Nanobody variants against a YlxR domain-containing protein

Target, a YlxR domain-containing protein from Bacillota: MPVKPKKIPMRMCLGCGEMKPKKELVRVVRSKEGEINLDLTGKKAGRGAYICADAECLKKARKGRKLEKSFACRIDDEIYDSMEKELSGNEQ

Starting nanobody, numbered sequentially rather than by an antibody scheme: QLQLVESGGGLVQAGGSMRLSCAASGSIIGLMMGWHRQAPGKQRELVAAILNGVTEYDDSVKGRFTISRDNTKNTVYLQMNSLKVEDTAVYYCARNEVGYDDADYWGQGTQVTVSS

Backbone model:
């Protein structure tokens, strides 16, 4: 049923499992070439999954292999390490 | 209600550098912040965005511009290097919506003019 008006899109964080407004989540994208990157504006092409902008939620998703299940591929530890550093390390 | 005030703009020679600052009236922790620009006769466009440690850039500025933030000062920065005449615009600080290239809070803007 159509409900109401301009709404805030909701997505589930693969780390903590909570439904949150999309604007509170960062997208993890797998490109057609197989690259896995963080995507802030939703403009990067590829298959997407969502996590809180928090390295702890990425760690939870990593432990549960949630991104591998979503992308149907193996994800090397180096890729996870890089994304975790971005979520915690570029902030000054 | 978040208020944003830009500073640091001015006149600069092509090839030069300039740093813009955006002071926020409150905490910016956990907010996606962005720099947008509007050149004369053009639509406003997103230039760079930051959410915690994650950054994203428009292709036209990638490798030349760097967005950063200082959460203790509630300030967002845009370091602009290798400036070109086409970078001439009013630059706006904004709180962006994650997953979108648009924003819900805007500063008043600061003019950047790059002369050849």
């Amino acid at each position: 049923m159509p409900v109401k008006p301009k709404k805030i899109p909701m997505r589930m964080c693969l780390g903590c499992g909570e439904m949150k407004p999309k604007k509170e989540l960062v997208r993890v994208v797998r490109s057609k070439e197989g690259e896995i990157n963080l995507d802030l504006t939703g403009k990067k092409a590829g298959r997407g999954a969502y996590i809180c902008a928090d390295a702890e939620c990425l760690k939870k998703a990593r432990k549960g292999r949630k991104l591998e299940k979503s992308f149907a591929c193996r994800i090397d530890d180096e890729i996870y390490d890089s994304m975790e550093k971005e979520l915690s390390g570029n902030e000054q | 209600q978040l208020q944003l005030v830009e500073s640091g703009g001015g006149l600069v020679q092509a090839g030069g550098s300039m740093r813009l600052s955006c002071a926020a009236s409150g905490s910016i922790i956990g907010l996606m912040m962005g720099w947008h620009r509007q050149a004369p006769g053009k639509q406003r466009e997103l230039v760079a965005a930051i959410l915690n440690g994650v950054t994203e850039y428009d292709d036209s500025v990638k490798g030349r511009f760097t967005i950063s933030r200082d959460n203790t000062k509630n300030t967002v920065y845009l370091q602009m290097n290798s400036l070109k005449v086409e970078d001439t615009a009013v630059y706006y600080c904004a709180r962006n919506e994650v997953g979108y290239d648009d924003a819900d809070y805007w500063g008043q803007g600061t003019q950047v003019t790059v002369s050849s």

The site centres on the target loop carrying Leu40, Thr41 and Lys43, with further contacts at target Lys23, Leu38, Ala53, Glu86 and Leu87. The binder meets it mainly through CDR2 and CDR3. All structures and effects on binding here come from computation, not experiment.

Round 1 changes Val98 to Leu in CDR3, where the valine rests against target Lys23. Predicted binding improves greatly over the starting design, and this variant becomes the running best. Leu98 keeps that contact and also reaches target Glu24, Leu25, Val26 and Leu40, so the longer side chain probably fills a partly hydrophobic pocket that valine cannot.

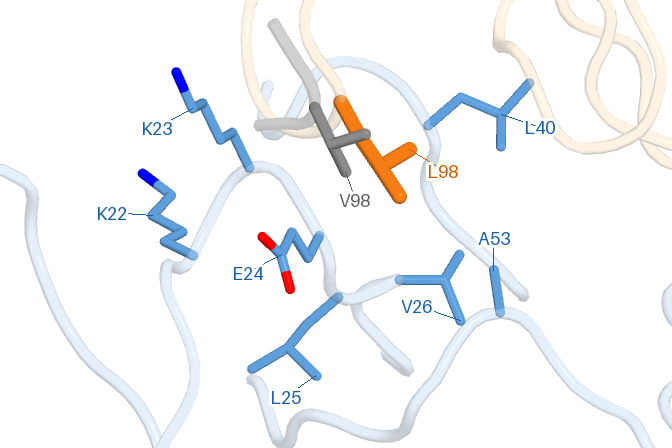
Val98 to Leu, with the old side chain gray, the new one orange, and target residues including Lys23, Val26 and Leu40 blue. Throughout, dashed lines are the polar contacts of just the one model drawn; the text follows the consensus of the predictions, so the two can differ.

Round 2 combines Glu56 to Leu with Tyr100 to Phe. Glu56, in CDR2, lies against target Leu40 and hydrogen-bonds to its backbone, close to the like charge of target Asp39; Tyr100, in CDR3, pairs backbone to backbone with target Thr41. The variant is predicted to engage far less strongly than the running best and has no reliable pose. Leucine cannot make the glutamate's hydrogen bond, though the mutations are not tested separately.

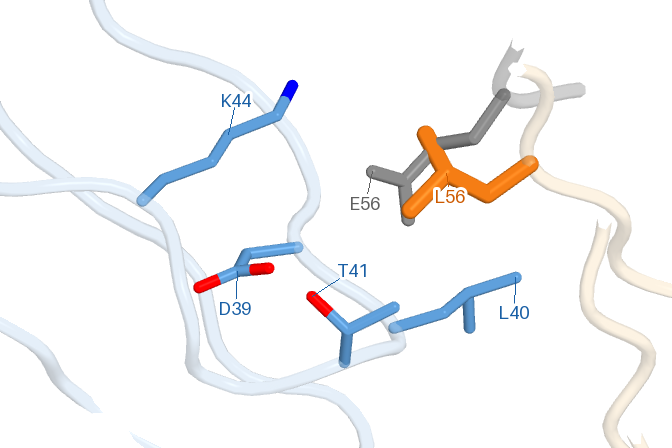
Glu56 to Leu beside target Asp39, Leu40, Thr41 and Lys44.

Round 3 changes Leu98 to Ser, where the leucine contacts target Lys23 through Val26 and Leu40. Modelled engagement falls far below the running best, and the binder cannot be placed with confidence. Serine is probably too small and polar for the pocket.

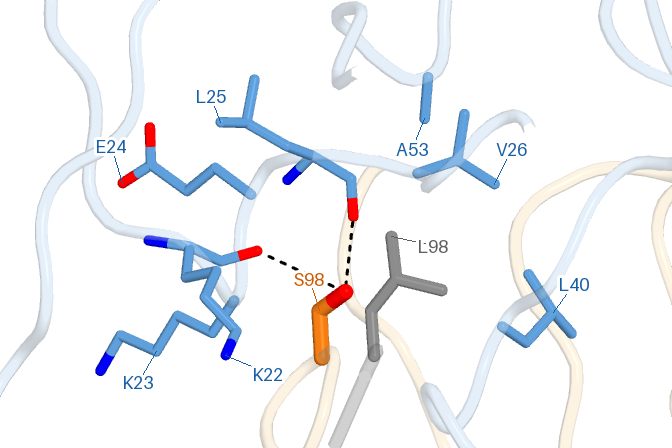
Leu98 to Ser beside target Lys23, Val26 and Leu40.

Round 4 changes Glu56 to Tyr, replacing the side chain bonded to the backbone of target Leu40. Once it is introduced, the predicted interaction weakens sharply, with no dependable pose. Any relief of repulsion from target Asp39 seems outweighed by a lost hydrogen bond or the ring's bulk.

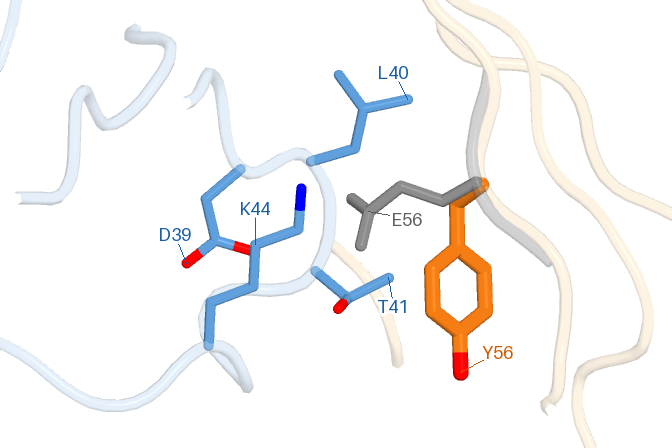
Glu56 to Tyr, overlaid on the earlier pose, with target Asp39, Leu40 and Thr41.

Round 5 changes Met32 to Asp in CDR1, where the methionine leans on target Leu40. This makes for a far worse predicted binder, with no settled placement. A charge likely sits poorly against that hydrophobic side chain.

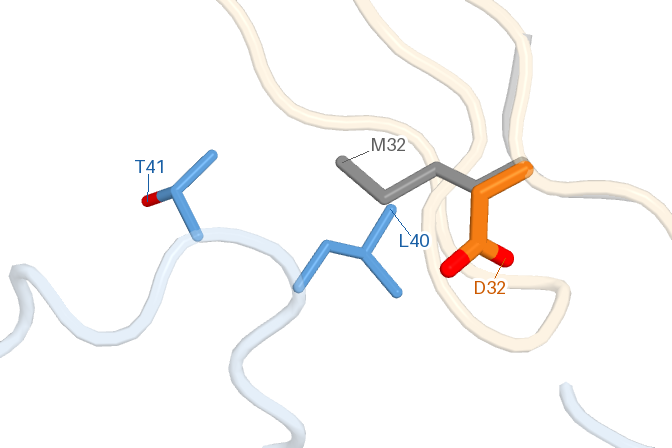
Met32 to Asp, overlaid on the earlier pose, with target Leu40 and Thr41.

Round 6 changes Thr55 to Leu, at a CDR2 position that only grazes target Leu40. Predicted binding improves on the running best, and Leu55 is carried forward with Leu98. It makes no consistent contact with the target, so the contacts do not explain the gain.

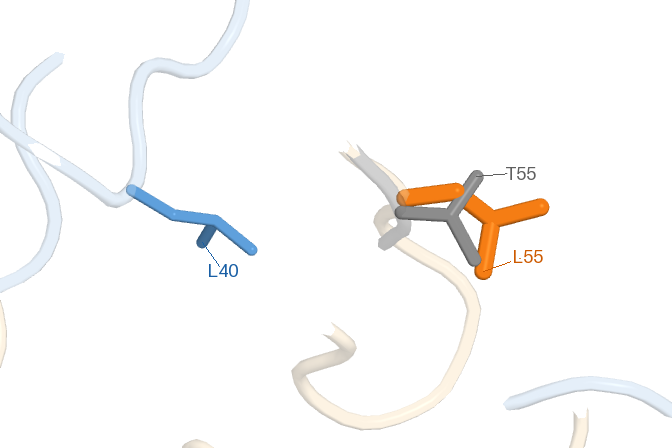
Thr55 to Leu with target Leu40.

Round 7 combines Met32 to Tyr with Ile50 to Tyr. Met32 rests on target Leu40, which Ile50 only brushes. The variant is expected to engage far less strongly than the running best, and its pose is uncertain. The rings may crowd the interface, but neither can be blamed alone.

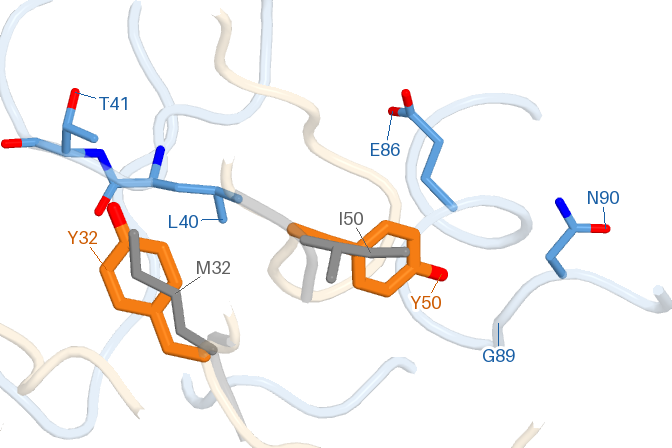
Met32 to Tyr and Ile50 to Tyr, overlaid on the earlier pose, with target Leu40, Glu86 and Asn90.

Round 8 changes Leu51 to Asn in CDR2, where the leucine touches target Val26, Leu40 and Ala53. The computed effect is a large loss of engagement, with no trustworthy pose. An amide of similar size probably fails because these neighbours are nonpolar.

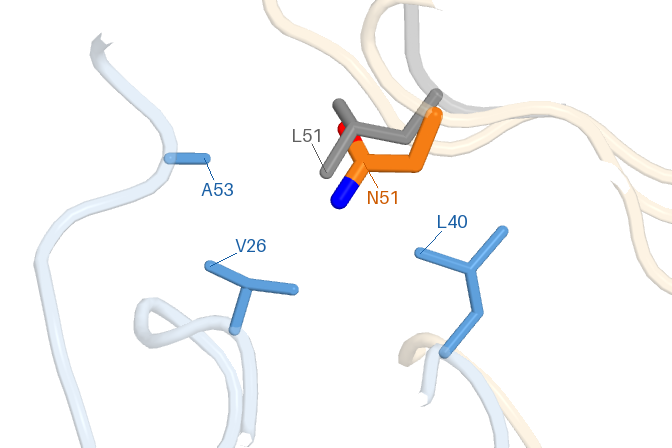
Leu51 to Asn, overlaid on the earlier pose, with target Val26, Leu40 and Ala53.

Round 9 combines Gly30 to Tyr with Leu98 to Ser. Gly30, in CDR1, skims target Ala53, while Leu98 fills its pocket and here also shares a backbone hydrogen bond with target Lys23. With both introduced, the modelled interaction weakens greatly and no clear pose emerges. Ser98 alone has a similar effect in round 3, so this says little about Tyr30.

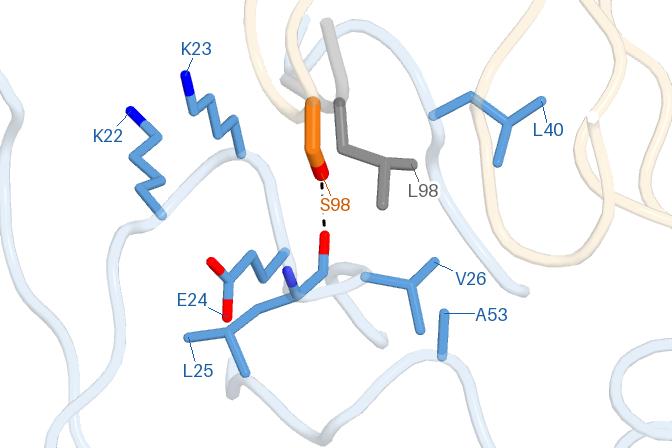
Leu98 to Ser with target Lys22 through Val26, Leu40 and Ala53.

Round 10 combines Gly30 to Leu, at the fringe of target Ala53, with Glu97 to Asn, which lies against target Lys23. The pair makes for a worse predicted binder. Leu30 meets target Asp54 and Asn97 stays on target Lys23; binder Asp104 gains a salt bridge to that lysine, while binder Asp101 loses its packing against target Lys43. The shift may cost more than it adds, but which mutation is responsible is unclear.

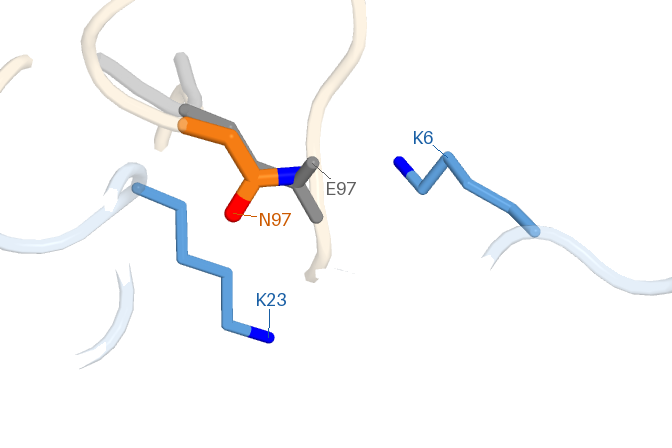
Glu97 to Asn with target Lys6 and Lys23.

Round 11 changes Leu98 to Asp, in the pocket lined by target Leu25, Val26 and Leu40. Predicted binding is far weaker than the running best, without a reliable pose. Burying a carboxylate probably costs more than nearby target Lys23 can repay.

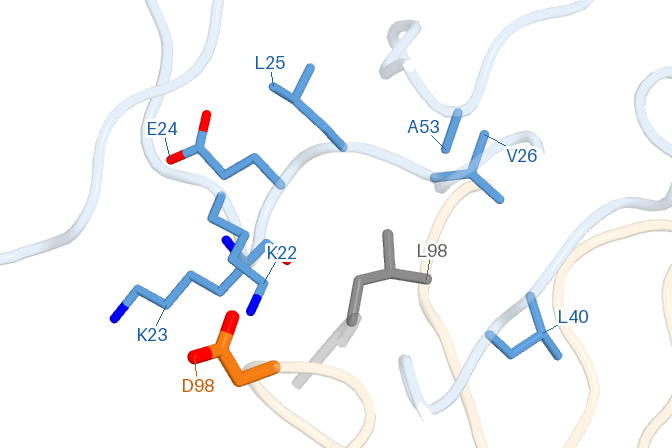
Leu98 to Asp, overlaid on the earlier pose, with target Lys23, Val26 and Leu40.

Round 12 changes Leu98 to Glu in the same pocket. This variant is predicted to engage far less strongly than the running best, and its placement is again unresolved. A longer acid does not help, suggesting that the pocket needs hydrophobic character as well as reach.

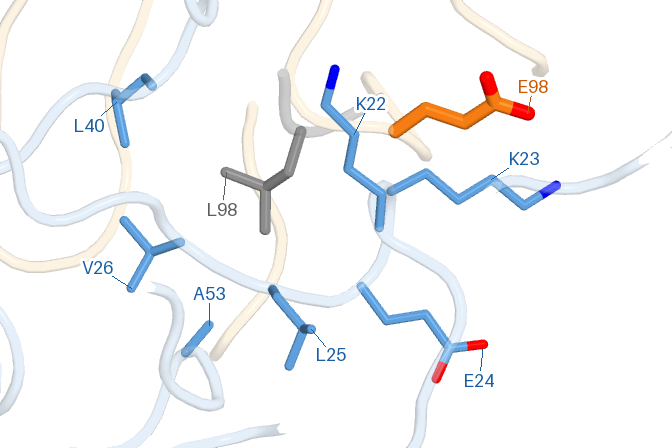
Leu98 to Glu, overlaid on the earlier pose, with target Lys23, Val26 and Leu40.

Round 13 changes Glu56 to Thr. In the running best, the glutamate hydrogen-bonds to target Thr41 and the backbone of target Leu40. Modelled engagement is reduced. Thr56 still touches that leucine but makes neither bond, probably because it is too short.

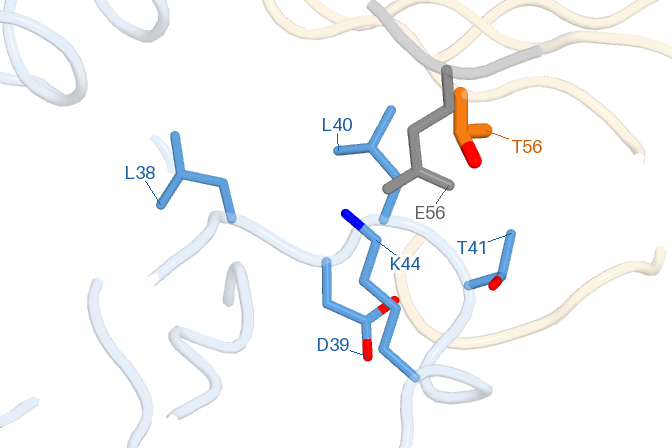
Glu56 to Thr beside target Asp39, Leu40 and Thr41.

Round 14 changes Ala49 to Ile, where the alanine makes only glancing contact with target Leu40. Once it is introduced, the predicted interaction weakens severely, leaving no convincing pose. There may be no room for a branched side chain.

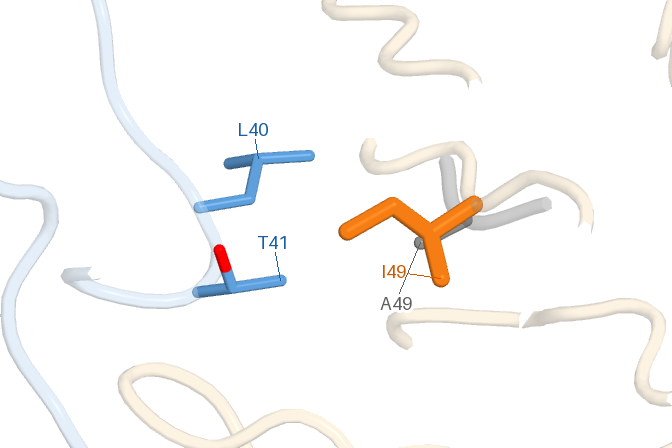
Ala49 to Ile with target Leu40 and Thr41.

Round 15 combines Gly30 to Ser with Gly99 to Arg. Gly30 grazes target Ala53, and Gly99 shares a backbone hydrogen bond with target Leu40. The result is a far worse predicted binder. Neither new residue holds a target contact, and binder Tyr100 loses its bond to target Thr41, as binder Asp101 does its packing against target Lys43. Arg99 plausibly displaces CDR3, although its effect is not isolated.

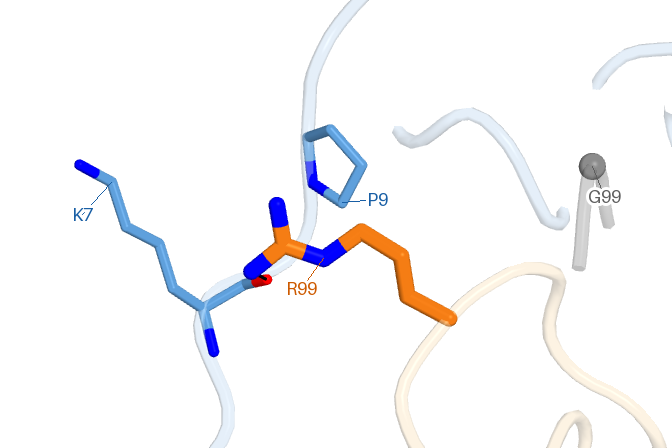
Gly99 to Arg, with the old binder overlaid on the new pose, near target Lys7 and Pro9.

Round 16 combines Asn52 to Arg with Tyr100 to Ser. Asn52, in CDR2, hydrogen-bonds to the backbone of target Leu87, and Tyr100 pairs with that of target Thr41. Predicted binding improves, and both mutations join the running best. Arg52 lies along target Leu87 and bonds to the backbone of target Ala53, while Ser100 keeps the backbone pairing. Arginine's reach may help, but this round cannot divide the credit.

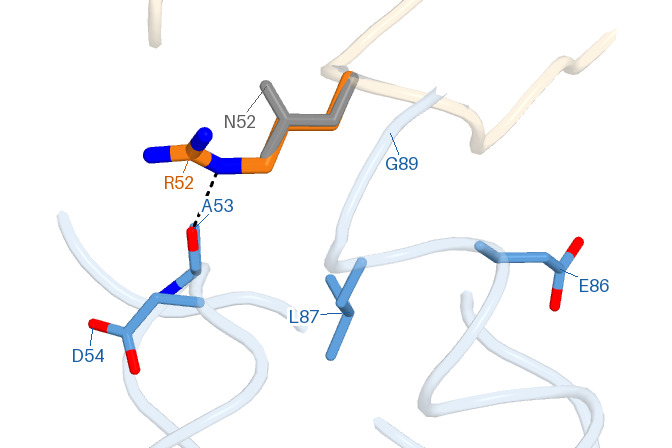
Asn52 to Arg beside target Ala53, Asp54, Glu86 and Leu87.

Round 17 changes Ile50 to His, where the isoleucine scarcely reaches target Leu40. The variant is expected to engage less strongly than the running best. Yet His50 hydrogen-bonds to target Asn90, and binder Glu97 and Leu98 gain contacts with target Lys23, so the contacts leave the loss unexplained.

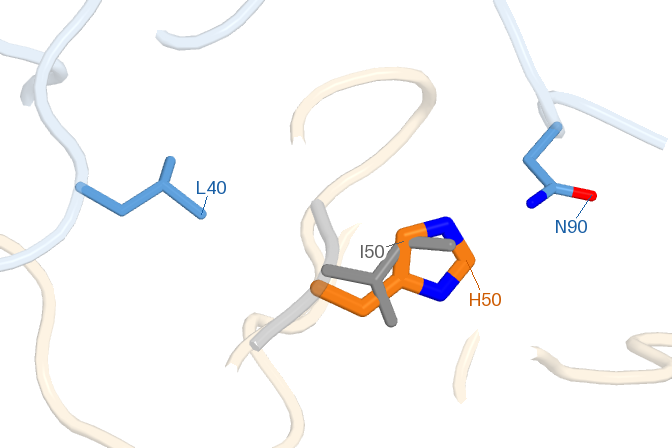
Ile50 to His with target Leu40 and Asn90.

Round 18 changes Ser100 to Tyr, reverting the residue whose backbone pairs with target Thr41. Computed engagement is reduced relative to the running best. Serine therefore contributes in its own right when Arg52 is present, but the backbone bond persists and the contacts offer no reason.

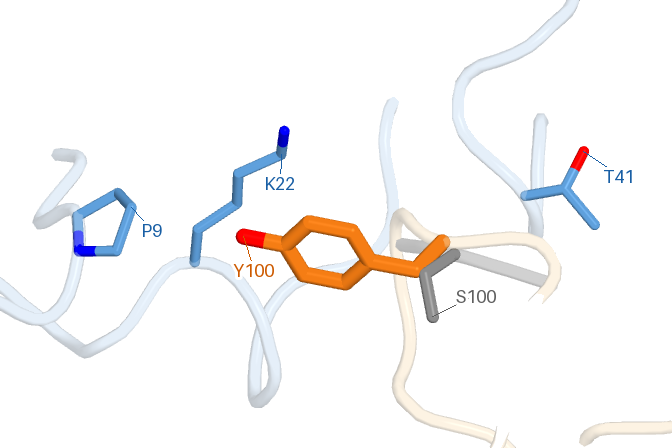
Ser100 to Tyr with target Pro9, Lys22 and Thr41.

Round 19 changes Arg52 to Gly, where the arginine spans target Ala53 and Leu87. With glycine in place, the predicted interaction weakens greatly. Gly52 merely brushes target Glu86, Gly89 and Glu91, and new contacts from binder Glu97 and Leu98 to target Lys23 do not compensate. Losing the arginine's hydrogen bond and packing is the likely cause, perhaps along with a looser loop.

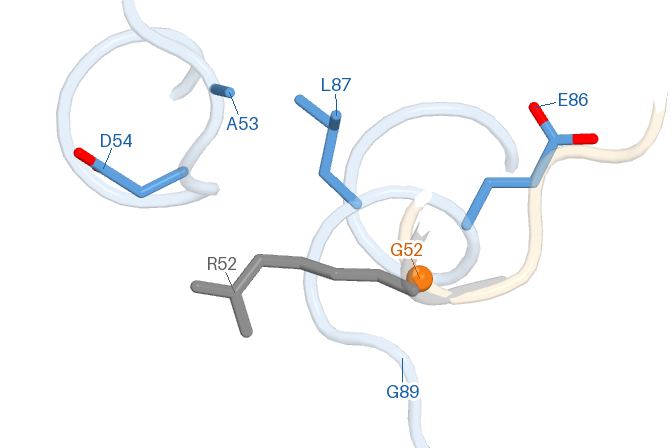
Arg52 to Gly beside target Ala53, Glu86, Leu87 and Gly89.

The best design overall carries Asn52 to Arg, Thr55 to Leu, Val98 to Leu and Tyr100 to Ser. It is predicted to bind far better than the start, with a confidently modelled interface.

Its sequence: QLQLVESGGGLVQAGGSMRLSCAASGSIIGLMMGWHRQAPGKQRELVAAILRGVLEYDDSVKGRFTISRDNTKNTVYLQMNSLKVEDTAVYYCARNELGSDDADYWGQGTQVTVSS

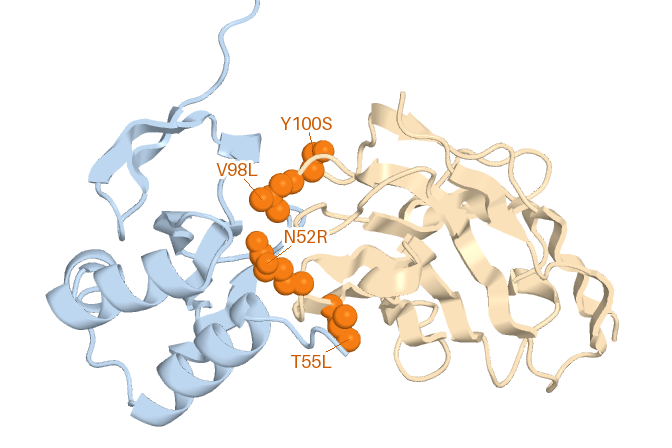
The final complex, with the target pale blue, the binder pale orange and the side chains that differ from the start as orange spheres.

The predictions favor a binder that surrounds target Leu40 with nonpolar side chains, here Met32, Leu51, Val54 and Leu98, the last also reaching target Lys23 through Val26. Around that core they favor hydrogen bonds to the target's backbone, made by the long polar side chains of binder Arg52 and Glu56 and by the backbone of binder Gly53, Gly99 and Ser100. Binder Asp101 adds a salt bridge to target Lys43. Leucine at binder position 55 and serine at 100 are preferred for reasons the contacts do not show.

They argue against polar or acidic residues at binder positions 32, 51 and 98, extra bulk at 49, rings at 50 and glycine at 52. Gly99 is probably best left alone, and Glu56 is worth keeping despite the neighbouring negative charge of target Asp39.